# Shaping a minibinder against the HigB toxin

The target is the HigB toxin protein from Actinomycetes, or possibly one domain of it: MQIEYGDEDLRRLAEDRDITSLRWERAVIAAYRKKLQIVDGAMDMRDLRAMRSVGLERIDTGSAENCYSIRLNEGYRLAFALRLEDADLVVVVLELVDVSVKGGVR

The starting design is a minibinder of 89 residues: GETITLPPGMSASEIKKTSLEAIKKVLNIDISLDDIEVDIRERRRKGERQARFYFKLSDGLSVFVFYKDNRLLIFDDDDDNLFVFEVEQ

Folding the sequences together gives this model.
Amino acid sequence: MQIEYGDEDLRRLAEDRDITSLRWERAVIAAYRKKLQIVDGAMDMRDLRAMRSVGLERIDTGSAENCYSIRLNEGYRLAFALRLEDADLVVVVLELVDVSVKGGVR
Amino acid sequence: GETITLPPGMSASEIKKTSLEAIKKVLNIDISLDDIEVDIRERRRKGERQARFYFKLSDGLSVFVFYKDNRLLIFDDDDDNLFVFEVEQ
């Protein structure tokens, strides 16, 4: 699928393997880069849904339409929006969500 | 991740065979074409070839293979491991 970015730091991290960020731990950045390659290689959302470890979830909160998340690791998820452009699916990368402190199980 | 050079212009059948060989090597498992259920979708766009395969190793789909932009991606869903191979020429 095609990928666009709603966050400049996430774009830079994706486009240059040598760039680092103080916003996230190195393990989170490595997991982000790994899962982004899977999203890039997938043809559509059916591919993402079929990979159980990807943990595709829909975000059904008020103002967030066509938003999804996938698992990066035990503590983080990648949130994105899905957009159709000229019959192509475009994944818009939004944020890395810290889920390590909620629920107590993750 | 391990890098393997693949021939350019491969057919879907050649990509499948090469993917099987790569899976055996990187995952250190003994599988055959007879043990695999494969769903092939090939899309052709200007200058782009995409293929995907699913490999059923036990009671479900465990290995996912994507071919795009002269790159072969092998995802081991059981261990959350990604292997990337580039095709040169």

The site on HigB is largely helical. It offers nonpolar surface at Ile38, Ala42, Met43, Ala50 and Met51, positive charge at Lys34, Lys35, Arg46 and Arg71, and negative charge at Asp40, Asp44, Asp47 and Asp88.

All structures and outcomes here are computed, and none has been confirmed by experiment. Each step applies its changes to the baseline, the best design up to that point.

## 1. What does A51D/R52K/D80K do?

Predicted affinity falls sharply, and the model cannot place the binder with confidence. In the starting design, binder Arg52 forms salt bridges with target Asp44 and Asp47, while binder Asp80 pairs with target Lys34, Lys35 and Arg71. A lysine at 80 would face like charges, a plausible cause, though the other changes may contribute.

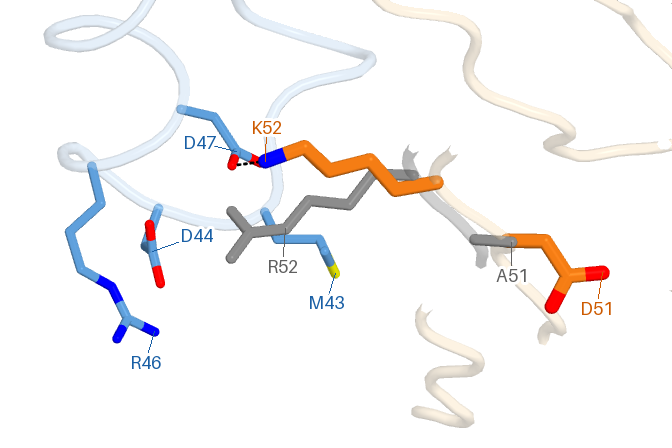
R52K and A51D near target Met43, Asp44, Arg46 and Asp47, with old side chains in gray, new ones in orange and target residues in blue. In every panel, a dashed line is a polar contact in that particular model; a bond that most other predictions lack is treated as absent in the text.

## 2. How does F66Y/R71Q/D78E fare?

It scores far below the baseline. As tyrosine, binder residue 66 still lies against target Gly41, Ala42 and Met51 but leaves Asp47, and its hydroxyl may fit poorly on this mostly nonpolar patch. The shorter binder Gln71 loses arginine's hydrogen bond to target Gln37. Binder position 78 has no lasting contact in either form.

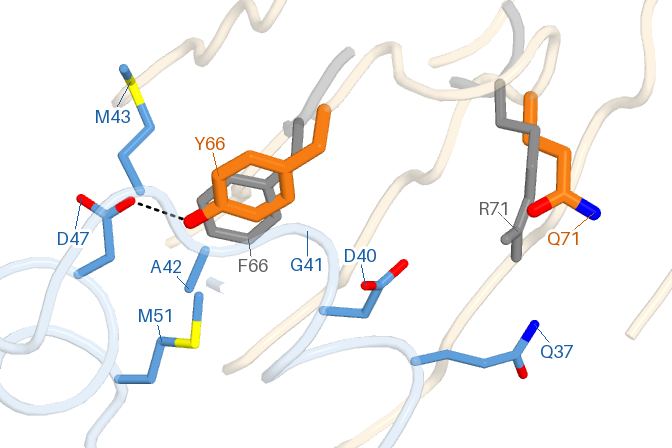
F66Y and R71Q with target Gln37, Gly41, Ala42, Asp47 and Met51.

## 3. What comes of F64Y/L82M?

The pair is predicted to bind much worse. Binder Tyr64 keeps the ring's packing on target Ala50 and Met51 and adds a hydrogen bond to the Ala50 backbone. Binder Met82 holds on to target Lys34 and Gln37 but gives up Ile38, suggesting that branched leucine fits this helix face better.

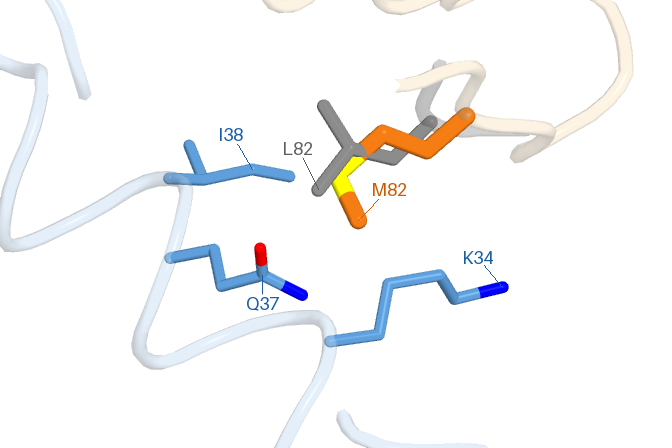
L82M beside target Lys34, Gln37 and Ile38.

## 4. And R41Y/L82M?

This version comes out behind in the prediction. Binder Arg41 sits near the like charge of target Arg46, and tyrosine removes that pairing without making a stable contact of its own. Binder Met82 again misses target Ile38, which may outweigh any relief from repulsion.

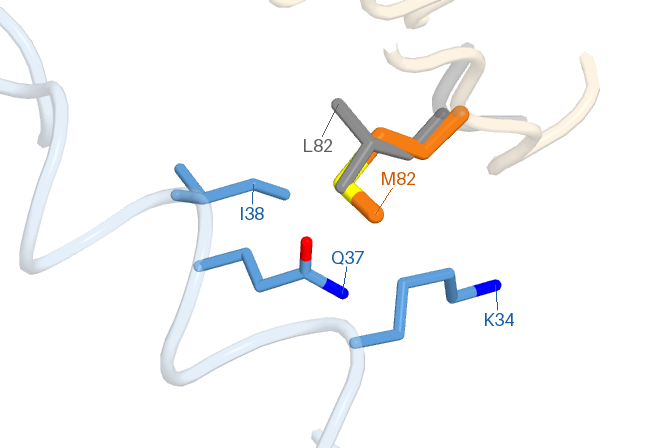
L82M and the target's Lys34, Gln37 and Ile38.

## 5. Where does R41N/F64Y land?

It scores below the baseline. Binder Asn41 rests on target Met43, and binder Tyr64 again bonds to the backbone of target Ala50. These contacts look favorable and do not explain the loss. An added hydrogen bond is no guarantee of a gain, perhaps because polar groups must shed water to form one.

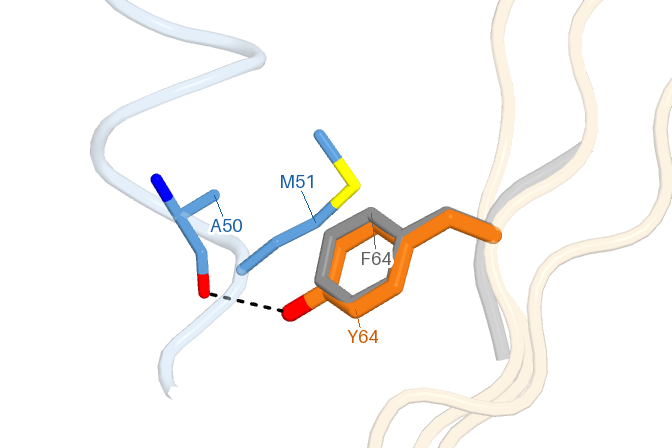
F64Y next to target Ala50 and Met51.

## 6. What happens with S13E/R45H/F64V?

Predicted affinity rises, and this design becomes the baseline. Binder His45 hydrogen-bonds to target Asp88 where arginine made a salt bridge. The smaller binder Val64 touches only target Met51, while binder Tyr54 picks up target Ala50. Binder Arg41 gains a salt bridge to target Asp47, and binder Phe66 shifts from target Asp47 to Ile38. Binder Glu13 has no stable contact. The gain may come from this resettling, but no single change can be credited.

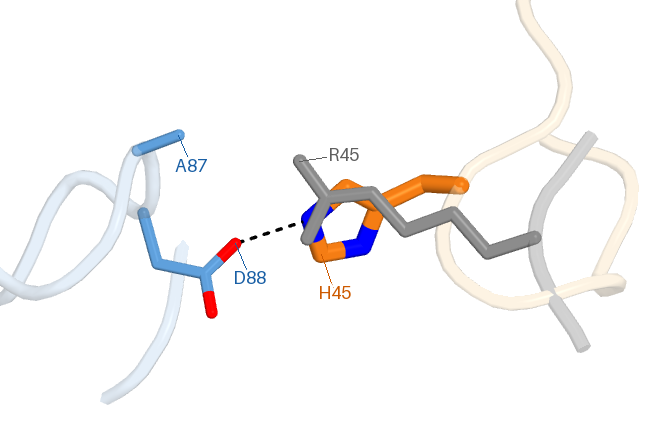
R45H by target Ala87 and Asp88.

## 7. How does A51D/K68H/F75N compare?

It falls far behind in the prediction. Binder His68 still hydrogen-bonds to target Asp40 but lacks lysine's salt bridge. At binder position 75, a small polar asparagine replaces a ring spanning target Ile38 and Met51, and reaches only Met51. Binder Asp51 loses alanine's faint touch on target Met43. Weaker charge pairing and poorer nonpolar cover are both likely costs.

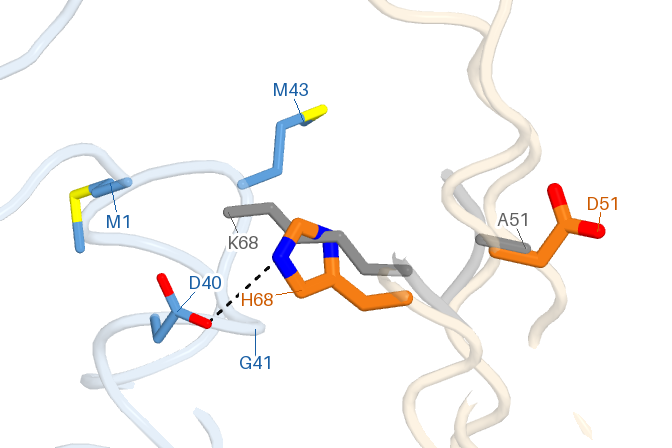
K68H and A51D with target Met1, Asp40, Gly41 and Met43.

## 8. What follows from E42R/L73F/D77T?

The design scores far below the baseline, with no reliable bound arrangement. In the baseline, binder Asp77 hydrogen-bonds to target Ser53 and the backbone of target Arg52, a network threonine may be unable to copy. Binder Leu73 lies on target Gln37, where a ring could crowd the fit, and binder Glu42 only grazes target Met43.

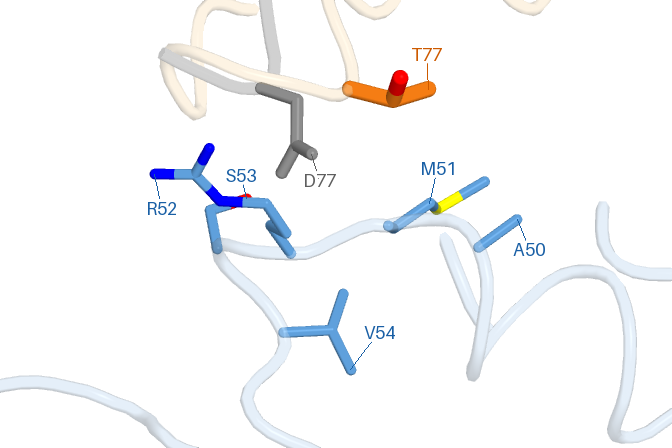
D77T alongside target residues Ala50 through Val54.

## 9. What is the effect of K25R/A51F/D69G?

The trio is predicted to bind better and is carried forward. Glycine at binder position 69 removes a negative charge near target Asp40, which plausibly eases repulsion. Binder Phe51 merely brushes target Met43, as alanine did, and binder Arg25 has no lasting contact. Binder Arg71 also regains its hydrogen bond to target Gln37. Which change matters most is unresolved.

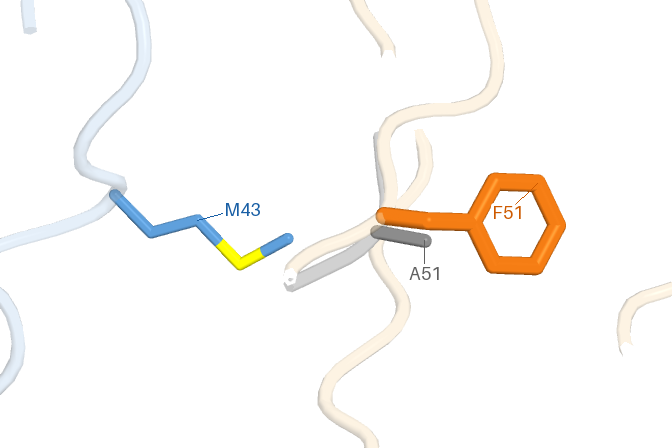
A51F near target Met43.

## 10. How does Q50D/F75M turn out?

Predicted affinity drops steeply. Binder Met75 keeps target Ile38 but loses Met51, so a flexible nonpolar chain seems a poor substitute for the broad ring. Nearby, binder Asp77 loses its backbone hydrogen bond to target Ser53. Binder position 50 hardly meets the target before or after, though its new charge could matter.

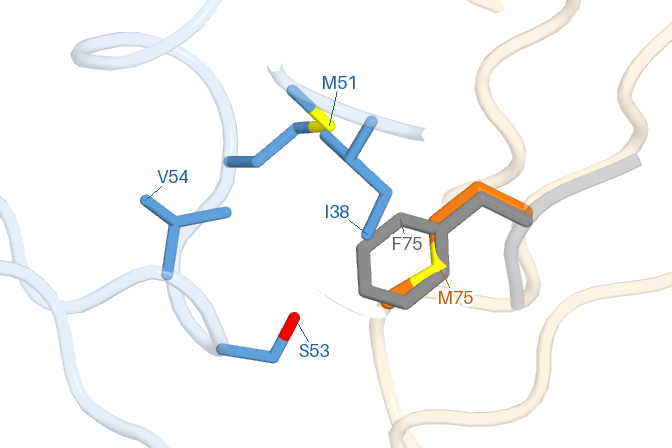
F75M among target Ile38, Met51, Ser53 and Val54.

## 11. What about R41E/Q50K/F66L?

It is predicted to bind far worse. Binder Glu41 forms a salt bridge with target Arg46 but forfeits those arginine now makes with target Asp44 and Asp47. Binder Leu66 retains only target Gly41, leaving Ile38, Ala42 and Met51. The packing of binder Lys50 on target Met43 apparently cannot make up for this.

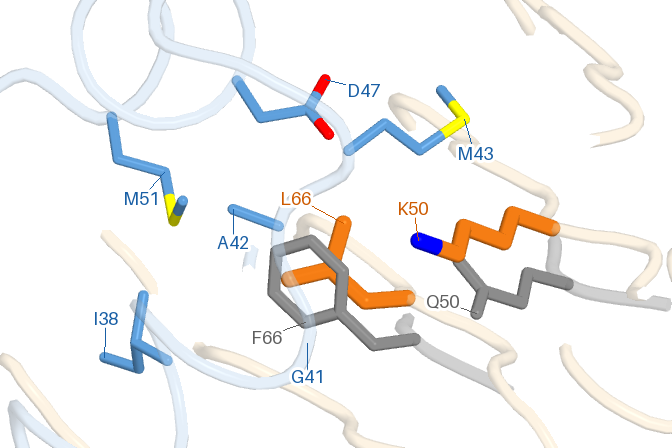
F66L and Q50K with target Ile38, Gly41, Ala42, Met43, Asp47 and Met51.

## 12. Where does R43F/Q50R/L73M stand?

It comes out far behind in the prediction. Binder Phe43 and Met73 keep their predecessors' partners, target Met43 and Gln37, and binder Arg50 only skims the surface. Elsewhere, binder Lys46 loses its salt bridge to target Asp88, and binder Arg71 its bond to target Gln37. The changed residues' own contacts do not account for so large a drop.

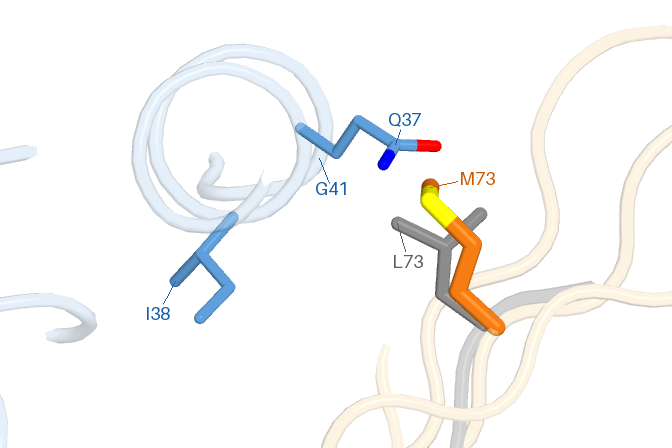
L73M beside target Gln37, Ile38 and Gly41.

## 13. What does R43E/R52Q/R71K bring?

Predicted affinity falls. Binder Gln52 trades the salt bridge with target Asp47 for a hydrogen bond to the backbone of target Gly41. Binder Lys71 keeps its charge but not the bond to target Gln37, which may need arginine's reach. Binder Glu43 still lies on target Met43, though it brings negative charge to an acidic region.

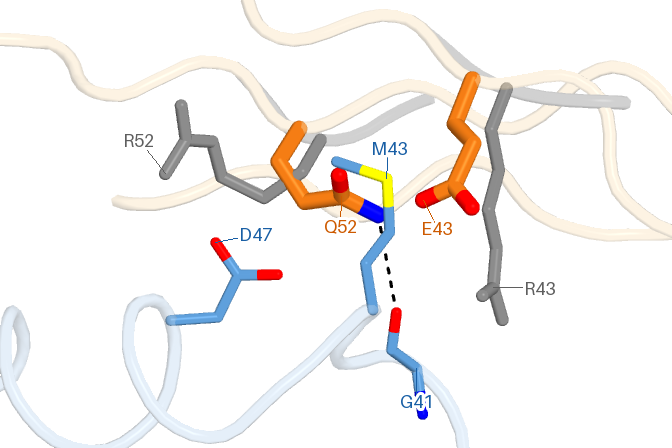
R52Q and R43E near target Gly41, Met43 and Asp47.

## 14. How does R52M/F66P/L73A perform?

It scores far below the baseline. Binder Met52 touches target Asp47 but cannot pair with its charge. Binder Pro66 contacts only target Gly41, and binder Ala73 no longer reaches target Gln37. Proline also lacks the backbone NH used in strand pairing, so it may distort the binder's sheet.

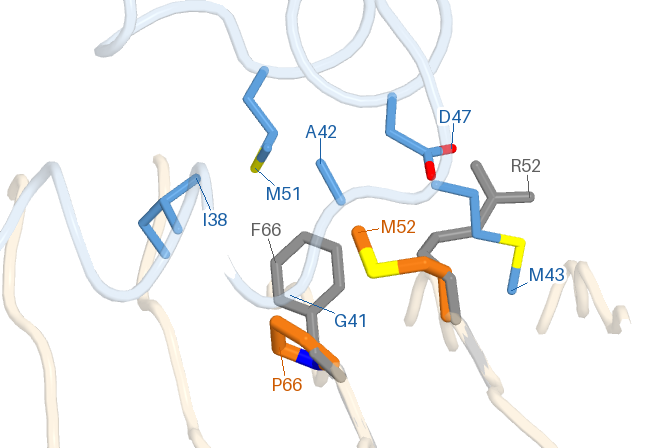
F66P and R52M with target Ile38, Gly41, Ala42, Met43, Asp47 and Met51.

## 15. What results from E42N/R71K/D80P?

Predicted affinity falls a long way, and no trustworthy complex emerges. Proline removes the charge that binder Asp80 offers to target Lys34, Lys35 and Arg71, and may upset its backbone hydrogen bond to Lys34. The baseline contacts at binder positions 42 and 71 are lighter, making position 80 the likeliest source.

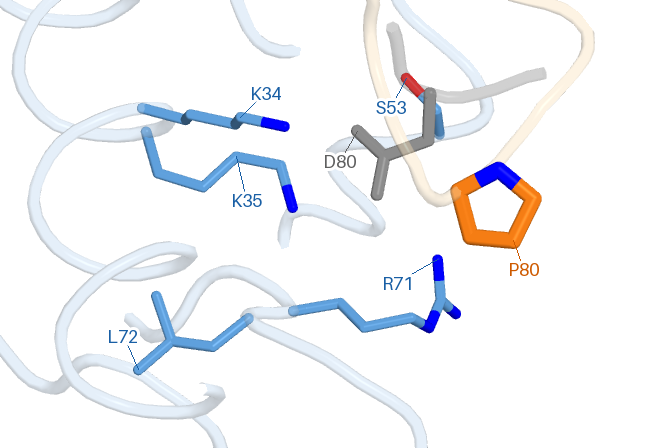
D80P by target Lys34, Lys35, Ser53, Arg71 and Leu72.

## 16. And what of R41K/H45F/D80I?

The design is predicted to bind much worse. Binder Lys41 preserves the salt bridges to target Asp44 and Asp47, while binder Phe45 touches target Asp88 without histidine's hydrogen bond. Binder Ile80 rests on target Lys35 and Ser53 but loses all of aspartate's salt bridges. Nonpolar contact seems a poor exchange at these charged spots.

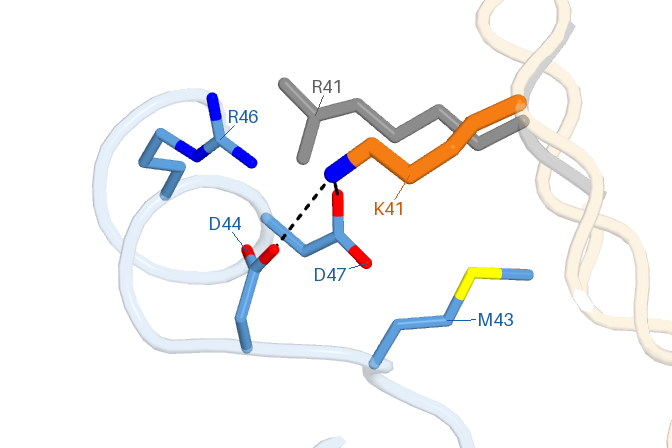
R41K with target Met43, Asp44, Arg46 and Asp47.

## 17. How does F66W/R71L/D80Y do?

It ends far behind in the prediction, and the binder's placement is uncertain. Tryptophan at binder position 66 may be too bulky for the surface around target Gly41. Binder Leu71 has no side-chain donor for target Gln37, and binder Tyr80 has no charge for the target's basic cluster. Any of these could contribute.

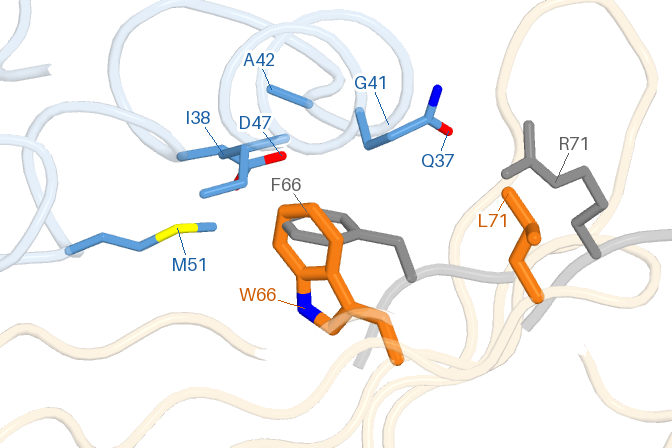
F66W and R71L near target Gln37, Ile38, Gly41, Ala42, Asp47 and Met51.

## 18. What does L20F/V64F do?

It scores above the baseline and takes its place. The restored binder Phe64 covers target Ala50 as well as Met51, taking Ala50 over from binder Tyr54, and binder Phe66 regains target Asp47. Fuller packing may explain the gain, which would suggest that valine was not what helped in step 6. Binder Phe20 makes no stable target contact but could act through the fold.

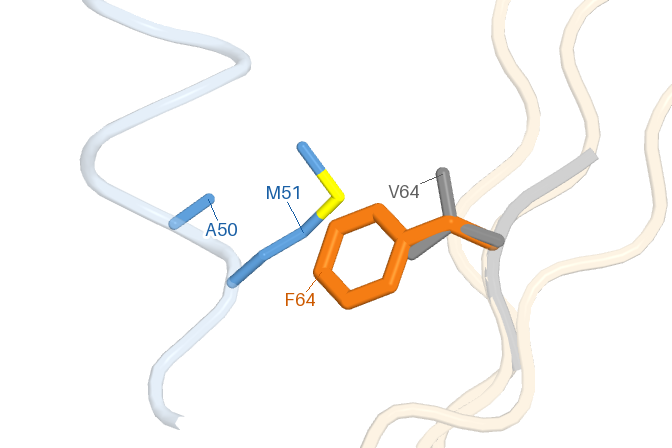
V64F against target Ala50 and Met51.

## 19. How does F51P/R71K fare?

Predicted affinity falls, so the baseline stays. Binder Lys71 again fails to bond to target Gln37. Binder Pro51 loses a marginal contact with target Met43 and may disturb the strand that carries binder Arg52.

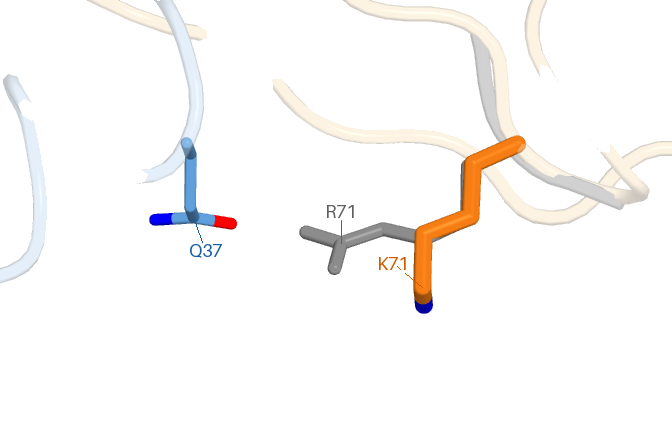
R71K beside target Gln37.

## What does HigB want from a binder?

The best design overall comes from step 18. It differs from the start by S13E/L20F/K25R/R45H/A51F/D69G, has a confidently modelled interface and is predicted to bind far better.

Its sequence is: GETITLPPGMSAEEIKKTSFEAIKRVLNIDISLDDIEVDIRERRHKGERQFRFYFKLSDGLSVFVFYKGNRLLIFDDDDDNLFVFEVEQ

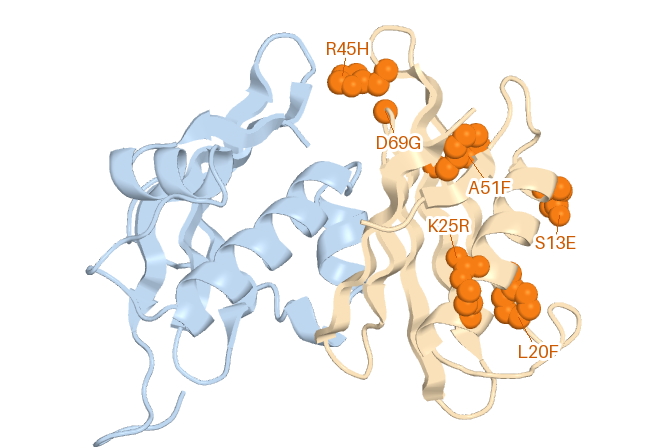
The final complex, with the target in pale blue, the binder in pale orange and side chains that differ from the start as orange spheres.

Every step combines changes, so preferences at single positions are inferences. The predictions favor a nonpolar center, with binder Phe64, Phe66 and Phe75 sharing target Met51 and extending over Ala50, Gly41, Ala42 and Ile38. Beside them, binder Leu73 and Leu82 lie along the target helix at Gln37.

Around that center, they favor matched polar partners. Binder Asp80 faces target Lys34, Lys35 and Arg71, and binder Asp77 bonds to target Ser53. Binder Arg41 and Arg52 meet target Asp47, with Arg41 also reaching Asp44. Binder Lys68 pairs with target Asp40, binder Arg71 with target Gln37, and binder His45 and Lys46 with target Asp88.

On the binder, the predictions argue against losing the acid at 80, replacing phenylalanine at 66 or 75, shortening Arg71, or putting proline in the strands. Leaving an acid at 69, next to target Asp40, may also be a cost. The gains come in designs that keep the main contacts while varying their surroundings.